The target, the bacterial 3-hydroxyacyl-[acyl-carrier-protein] dehydratase FabZ: MANSLNSIEICEIMDLLPHRYPFLLVDRVTDYEVEKSISAYKNITINEPCFTGHFPGQPIFPGVLILEALAQAAGVLGFKSMGASDKLYLFAGVDKARFKRPVVPGDRLQLDVEIIKERRGIWKFSGIASVDGDEVCVAEFMCAMRDM

The starting antibody Fv: VH: QVQLVESGGGVVRPGRSLRLSCAASGFTFSDYGMNWVRQAPGKGLEWVAYIRYESNNKYYRDSVKGRFTISRDDSKNTLYLQMNSLRTEDTAVYYCARETPVPVNPTWETQVMGVWGLGTTVTVSS VL: DIVMTQSPLSLSVTPGEPASISCRSSQSLQSPLGPLRLDWYLQKPGHSPQLLIYLASKRFSGVPDRFSGSGSGTEYTLKISRVEAEDVGVYYCMQKLRSVKTFGQGTKLEIK

Co-folded model of the target and the binder:
Amino acid sequence: MANSLNSIEICEIMDLLPHRYPFLLVDRVTDYEVEKSISAYKNITINEPCFTGHFPGQPIFPGVLILEALAQAAGVLGFKSMGASDKLYLFAGVDKARFKRPVVPGDRLQLDVEIIKERRGIWKFSGIASVDGDEVCVAEFMCAMRDM
Amino acid sequence: QVQLVESGGGVVRPGRSLRLSCAASGFTFSDYGMNWVRQAPGKGLEWVAYIRYESNNKYYRDSVKGRFTISRDDSKNTLYLQMNSLRTEDTAVYYCARETPVPVNPTWETQVMGVWGLGTTVTVSS
Amino acid sequence: DIVMTQSPLSLSVTPGEPASISCRSSQSLQSPLGPLRLDWYLQKPGHSPQLLIYLASKRFSGVPDRFSGSGSGTEYTLKISRVEAEDVGVYYCMQKLRSVKTFGQGTKLEIK
């Protein structure tokens, strides 16, 4: 079995993440490896509700939602690695964020995330978002699991 | 001093069972993932199993799935390998190895097998 | 499973000469963000394995500068710039891209 991939479809993503329309920002996981990495994507369409305000007449996907999409992909990886289905996965910090190019309707936003450190339920990640192989956002970020 | 000491090896007939132990000292055992790695006489290294700290996450090489069970007792600082339905190809020296965080850069760490025990010998023969 | 293939399987080196060991994987070992998930181990005669190189090129603590690693994709190399008597043993590459880890067959290094 060469090139076996661990993909996750939307129904299972919805079982793992509490987010729903319009704040669920991961359409599919194409591969992941427990305790290591995840690759996922979101299709950016003209139908995104944020485009009514960001910006009228010029739809540009907000940079902060790119970060949120990366964090949601990280959340899927975290729940697969820990198996903690009753917890919330919350941002604890963002470092070194750079937004390199605008993301627009018609773009497929590729999300690649790796765990770079984990201790006592605090998870640190490195993430890259890409469109057509070009980096559009890079960041390091921390998430914490909380009983809520 | 960080130390891992395996025990429980021996000579057994095919089809029988054996339980290996790995006693850990000198570090907080519950913070680390653990591996079993084996080496048949005159052969190379072969990864057998992994158990995560704090979790039910366990992984096995295909040839031992369903026969071997990795487990840990954090209150006793001990890693276990329960080996059932032993076959002659399971004959090997069995090492336990601890995950060890190492830096990639100032903000990144990765896990390596940085601490190894001395091994315990399992011989499966008729 | 990812198959790791080493060459040569045996190497005889005069002390002070360089040595080079190759490792090929059946698929790329590059993780999504770039790190190469390939480690090198040495097993000296009568001893447990010890880590030398992690993530293809990084030396583990206490490993002498004469050891270096390189590679990308499916091709990786361990080099010893000047072989010493203490370097005798069997060298293994290991992939850790997937949860199931696999070693190469090993390369035995001997002194002429």

The site lay mainly on FabZ strands, where acidic D31, E33, E114 and E118, with E35 in an adjoining loop, were mixed with basic K36 and hydrophobic I116 and I128. All structures and outcomes were computed rather than measured, with each substitution judged from a predicted complex. Numbering is sequential along each chain, and antibody residues are marked VH or VL, while unmarked residues belong to FabZ.

The first design carried VH Y50H+W108T. The tyrosine had hydrogen-bonded to E35, and the tryptophan, in CDR-H3, had rested against I116 and S126. Predicted affinity decreased, so the starting Fv remained the working design. Histidine kept the E35 bond, but threonine reached only I116, and the salt bridge from VH E109 to R119 disappeared. Reduced packing was a plausible cause, although neither substitution was tested alone.

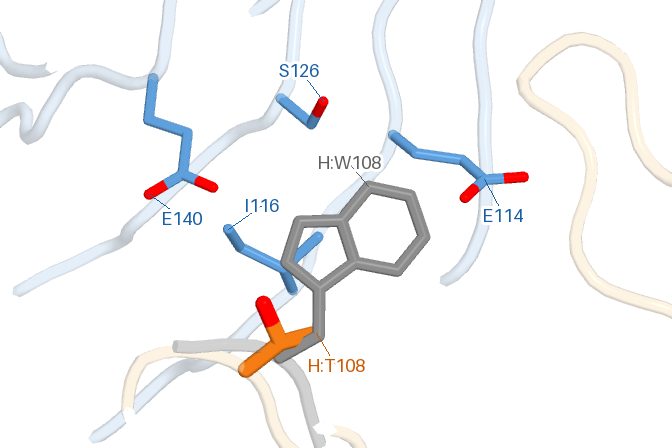
VH W108T is shown with the old side chain in gray, the new in orange, and FabZ E114, I116, S126 and E140 in blue. Each close-up shows one of several predicted models, with close polar atoms joined by dashes; the text counts only contacts that most of the models share.

VL S99N replaced a CDR-L3 serine that hydrogen-bonded to E33 through both backbone and side chain. This was a better predicted binder and became the working design. Asparagine preserved those bonds, packed against E33 and added a hydrogen bond to the V34 backbone, suggesting that its longer reach was useful.

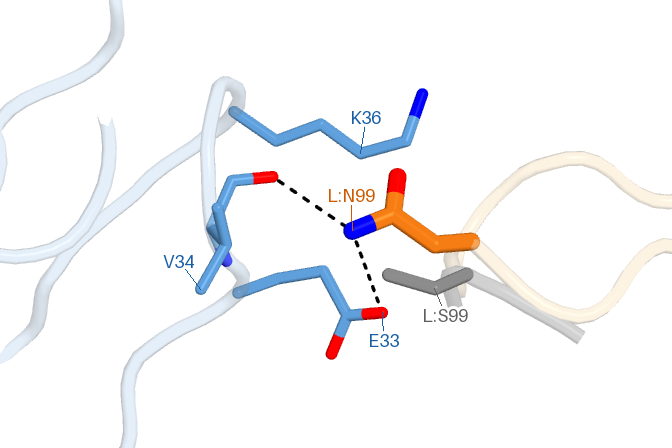
VL S99N is shown beside FabZ E33, V34 and K36.

VL L33T+N99S restored that serine and altered a CDR-L1 leucine that lay against D112, E114, S126 and I128. Predicted affinity was far lower, and the design was dropped. The antibody could not be placed reliably, leaving its contacts unknown. The loss exceeded what undoing the previous gain should have cost, which suggested that small, polar threonine was a poor substitute for leucine.

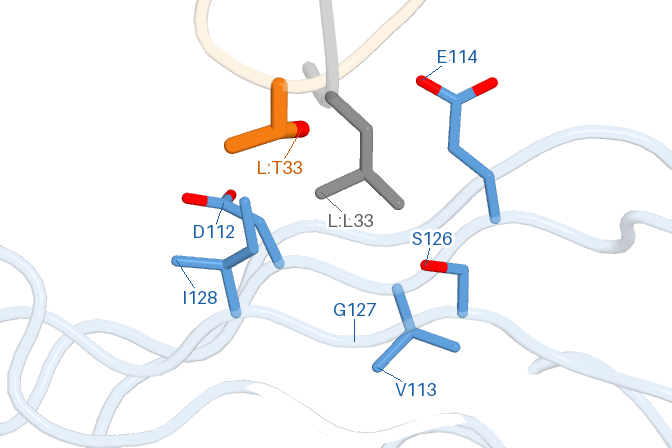
VL L33T is overlaid on the earlier pose, near FabZ D112, E114, S126 and I128.

VL P32W changed the neighboring proline, which sat against S37, D112 and E114. By the model, this design was far less likely to bind, and it was set aside. No dependable binding geometry emerged. Tryptophan may have been too bulky for the space, or the loop may have needed proline's rigidity.

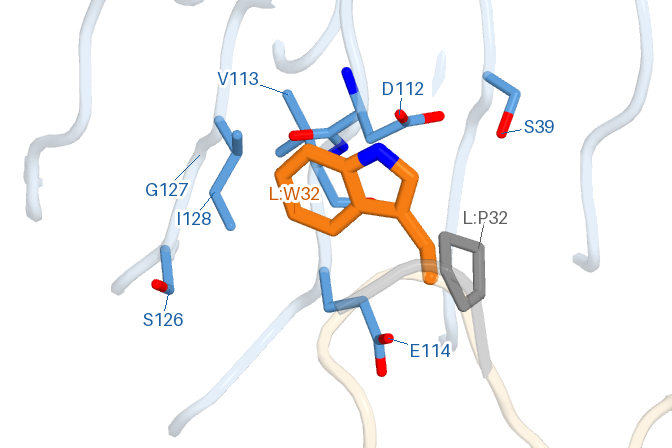
VL P32W is overlaid on the earlier pose, near FabZ S39, D112, E114 and I128.

VL K96N replaced a CDR-L3 lysine whose backbone hydrogen-bonded to K36. Predicted affinity increased, and the substitution was kept. Asparagine only grazed K36 in this structure, so new contacts did not explain the gain. Relief of repulsion between the lysines was a reasonable inference.

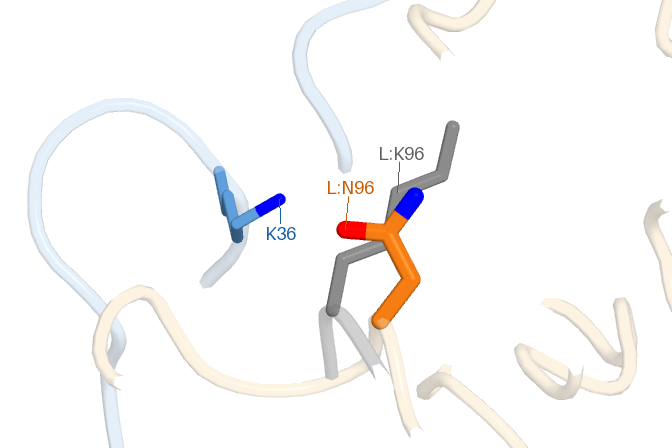
VL K96N is shown beside FabZ K36.

VH G33K+R52N changed a CDR-H1 glycine with no lasting target contact and a CDR-H2 arginine that formed salt bridges with E35 and E118. The pair was predicted to strengthen binding and entered the working design. Lysine took over the salt bridges, while asparagine hydrogen-bonded to E35, as did VH Y50. This arrangement may have satisfied the acidic patch more fully, but neither substitution could be credited alone.

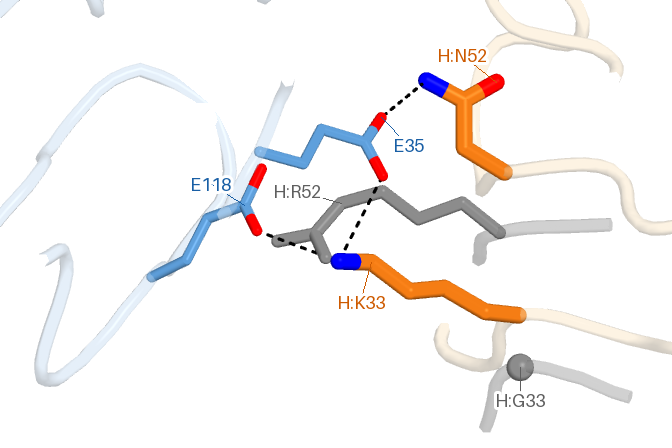
VH G33K+R52N is shown with FabZ E35 and E118.

VL R98E reversed the charge of a CDR-L3 arginine that formed salt bridges with D31 and E33. The result was a poorer predicted binder and was not retained. Glutamate lost the bridges and merely brushed E33 and K36, as might be expected of an acid facing other acids.

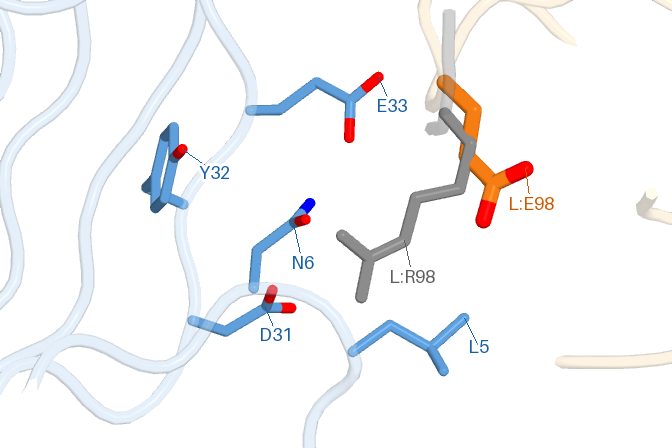
VL R98E is shown near FabZ D31, Y32 and E33.

VH Y53P replaced a CDR-H2 tyrosine that leaned on E118. Predicted affinity was about the same, and the working design stood. Proline made no persistent contact, so the aromatic ring had probably contributed little.

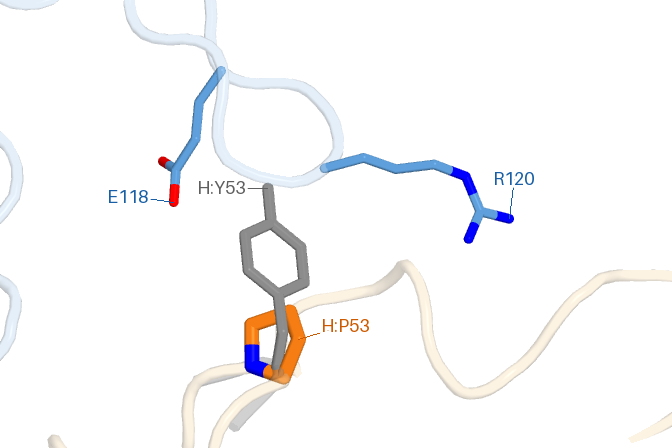
VH Y53P is shown near FabZ E118 and R120.

VH S30N + VL P35N altered residues in CDR-H1 and CDR-L1 that lightly touched R120 and E114, respectively. Predicted binding was essentially unchanged, and neither was kept. Each asparagine made the same marginal contact as its predecessor, consistent with positions at the rim of the interface.

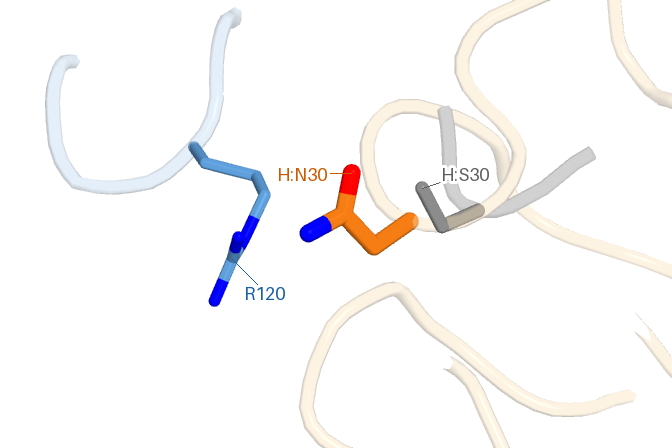
VH S30N is shown beside FabZ R120.

VH N56S shortened a CDR-H2 side chain that hydrogen-bonded to the M82 backbone. The design was a comparable predicted binder and was not adopted. Serine only skimmed E35 and M82 through A84, while VH E54 gained a salt bridge with K87. The lost bond was perhaps minor, or else compensated.

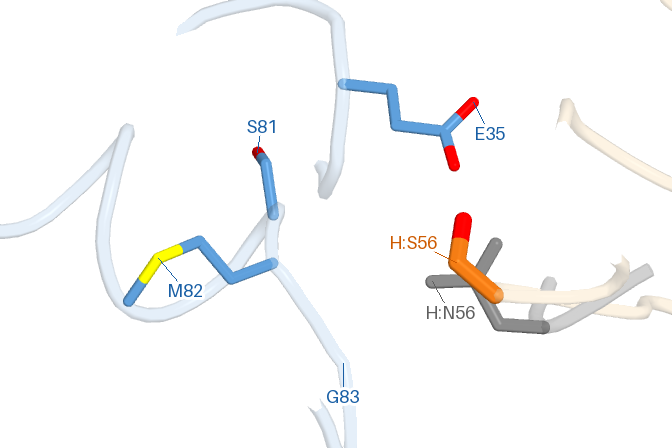
VH N56S is shown with FabZ E35, S81, M82 and G83.

VH E54D + VL P35L changed a CDR-H2 glutamate paired with R120 and the proline at the edge of E114. Predicted affinity hardly moved, leaving the working design in place. Aspartate lost the salt bridge, leucine stayed peripheral, and VH W108 traded its E114 contact for S126 and E140. The R120 bridge therefore appeared dispensable in this setting.

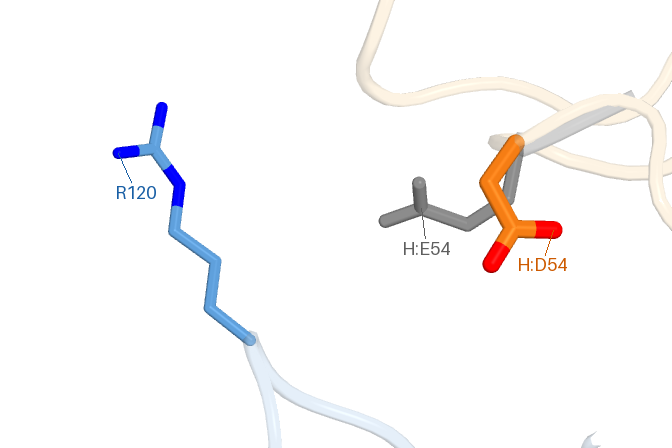
VH E54D is shown beside FabZ R120.

VL K101R exchanged a CDR-L3 lysine that had no regular target partner. By the model, the design was about as likely to bind, and lysine was retained. Arginine brought its positive charge close to K36, apparently with little net penalty.

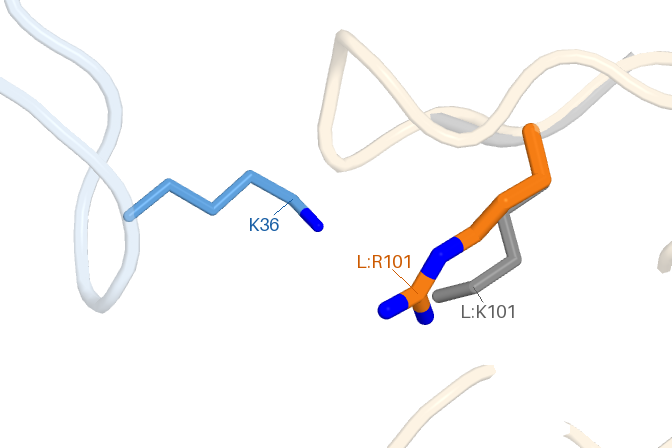
VL K101R is shown beside FabZ K36.

VL N96I replaced an asparagine that, in the current working design, bonded to K36 through both backbone and side chain. Predicted affinity was similar, and asparagine stayed. Isoleucine kept only the backbone bond. Since polar and nonpolar residues served equally, their advantage over lysine probably lay in being uncharged.

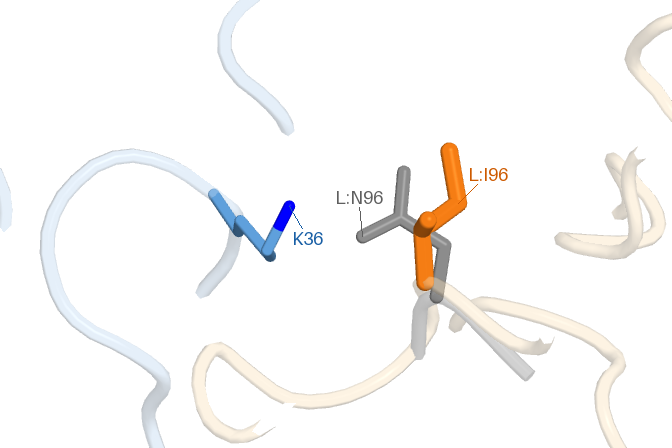
VL N96I is shown beside FabZ K36.

VL P35G removed the proline ring that grazed E114. It was predicted to weaken binding and was discarded. Glycine made no stable contact, and VL P32 no longer packed against E114. Because asparagine and leucine had been tolerated here in paired substitutions, the likely problem was glycine's flexibility loosening CDR-L1.

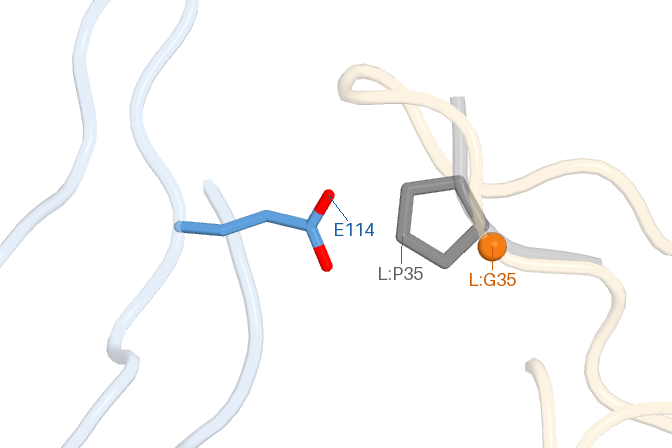
VL P35G is shown beside FabZ E114.

VL R98Y put an aromatic ring in place of the arginine paired with D31 and E33. Predicted affinity was lower, so arginine remained. Tyrosine still lay against E33 but formed no salt bridges. Together with the glutamate variant, this suggested that the position needed positive charge and that packing alone was insufficient.

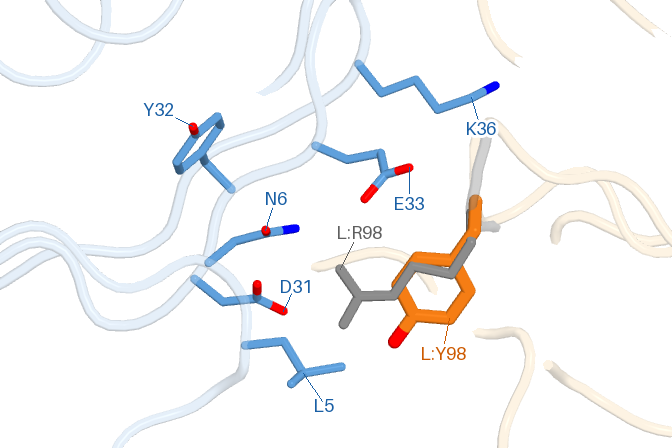
VL R98Y is shown near FabZ D31, Y32, E33 and K36.

VL L33S+R37N changed the leucine spanning D112, E114, S126 and I128, along with a CDR-L1 arginine that formed a salt bridge with E114. This was a far poorer predicted binder and was rejected. Serine hydrogen-bonded to E114 but lost the leucine's packing, and asparagine made no sustained contact. Either loss could have mattered, and their effects were not separated.

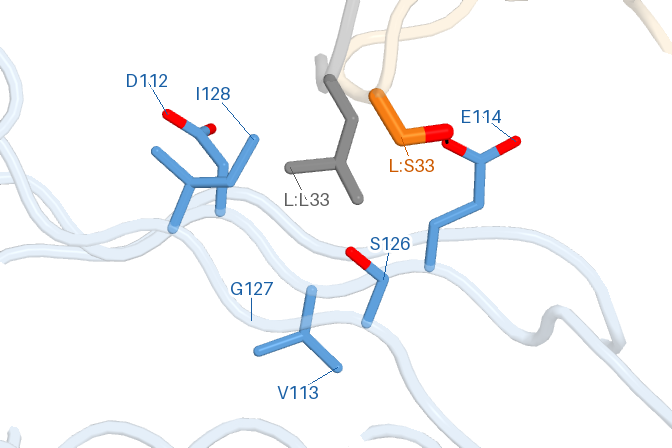
VL L33S is shown with FabZ D112, E114, S126 and I128.

The best design overall, a far better predicted binder than the start, carried VH G33K+R52N and VL K96N+S99N: VH: QVQLVESGGGVVRPGRSLRLSCAASGFTFSDYKMNWVRQAPGKGLEWVAYINYESNNKYYRDSVKGRFTISRDDSKNTLYLQMNSLRTEDTAVYYCARETPVPVNPTWETQVMGVWGLGTTVTVSS VL: DIVMTQSPLSLSVTPGEPASISCRSSQSLQSPLGPLRLDWYLQKPGHSPQLLIYLASKRFSGVPDRFSGSGSGTEYTLKISRVEAEDVGVYYCMQNLRNVKTFGQGTKLEIK

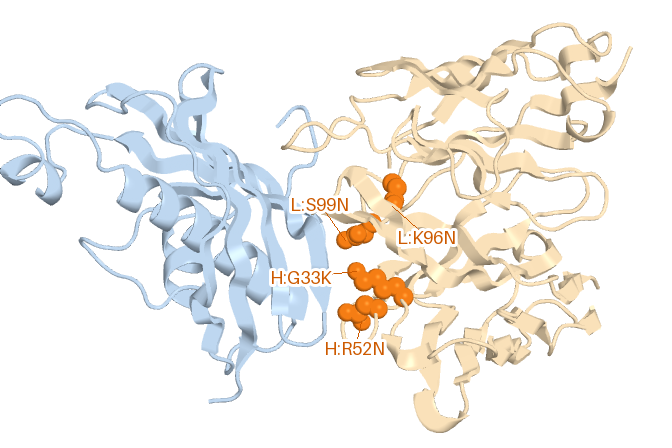
The whole complex is shown with FabZ in pale blue, the antibody in pale orange, and side chains that differ from the start as orange spheres.

The predictions favored a binder that met the acids of FabZ with well-placed positive charges: VH K33 at E35 and E118, VL R98 at D31 and E33, and possibly VL R37 at E114. Neutral hydrogen-bonding groups complemented them, with VH Y50 and VH N52 at E35, and VL N99 at E33 and the V34 backbone. Opposite K36, VL position 96 did best uncharged. Close packing came from compact VL P32 and the larger hydrophobic VL L33 and VH W108, although the latter two were changed only in paired substitutions.

The predictions disfavored tryptophan at VL 32, glycine at VL 35, loss of the positive charge at VL 98, and designs with small polar residues at VL 33 or VH 108. By contrast, VH 30, 53, 54 and 56 and VL 101 accepted the substitutions tried with little change in predicted affinity.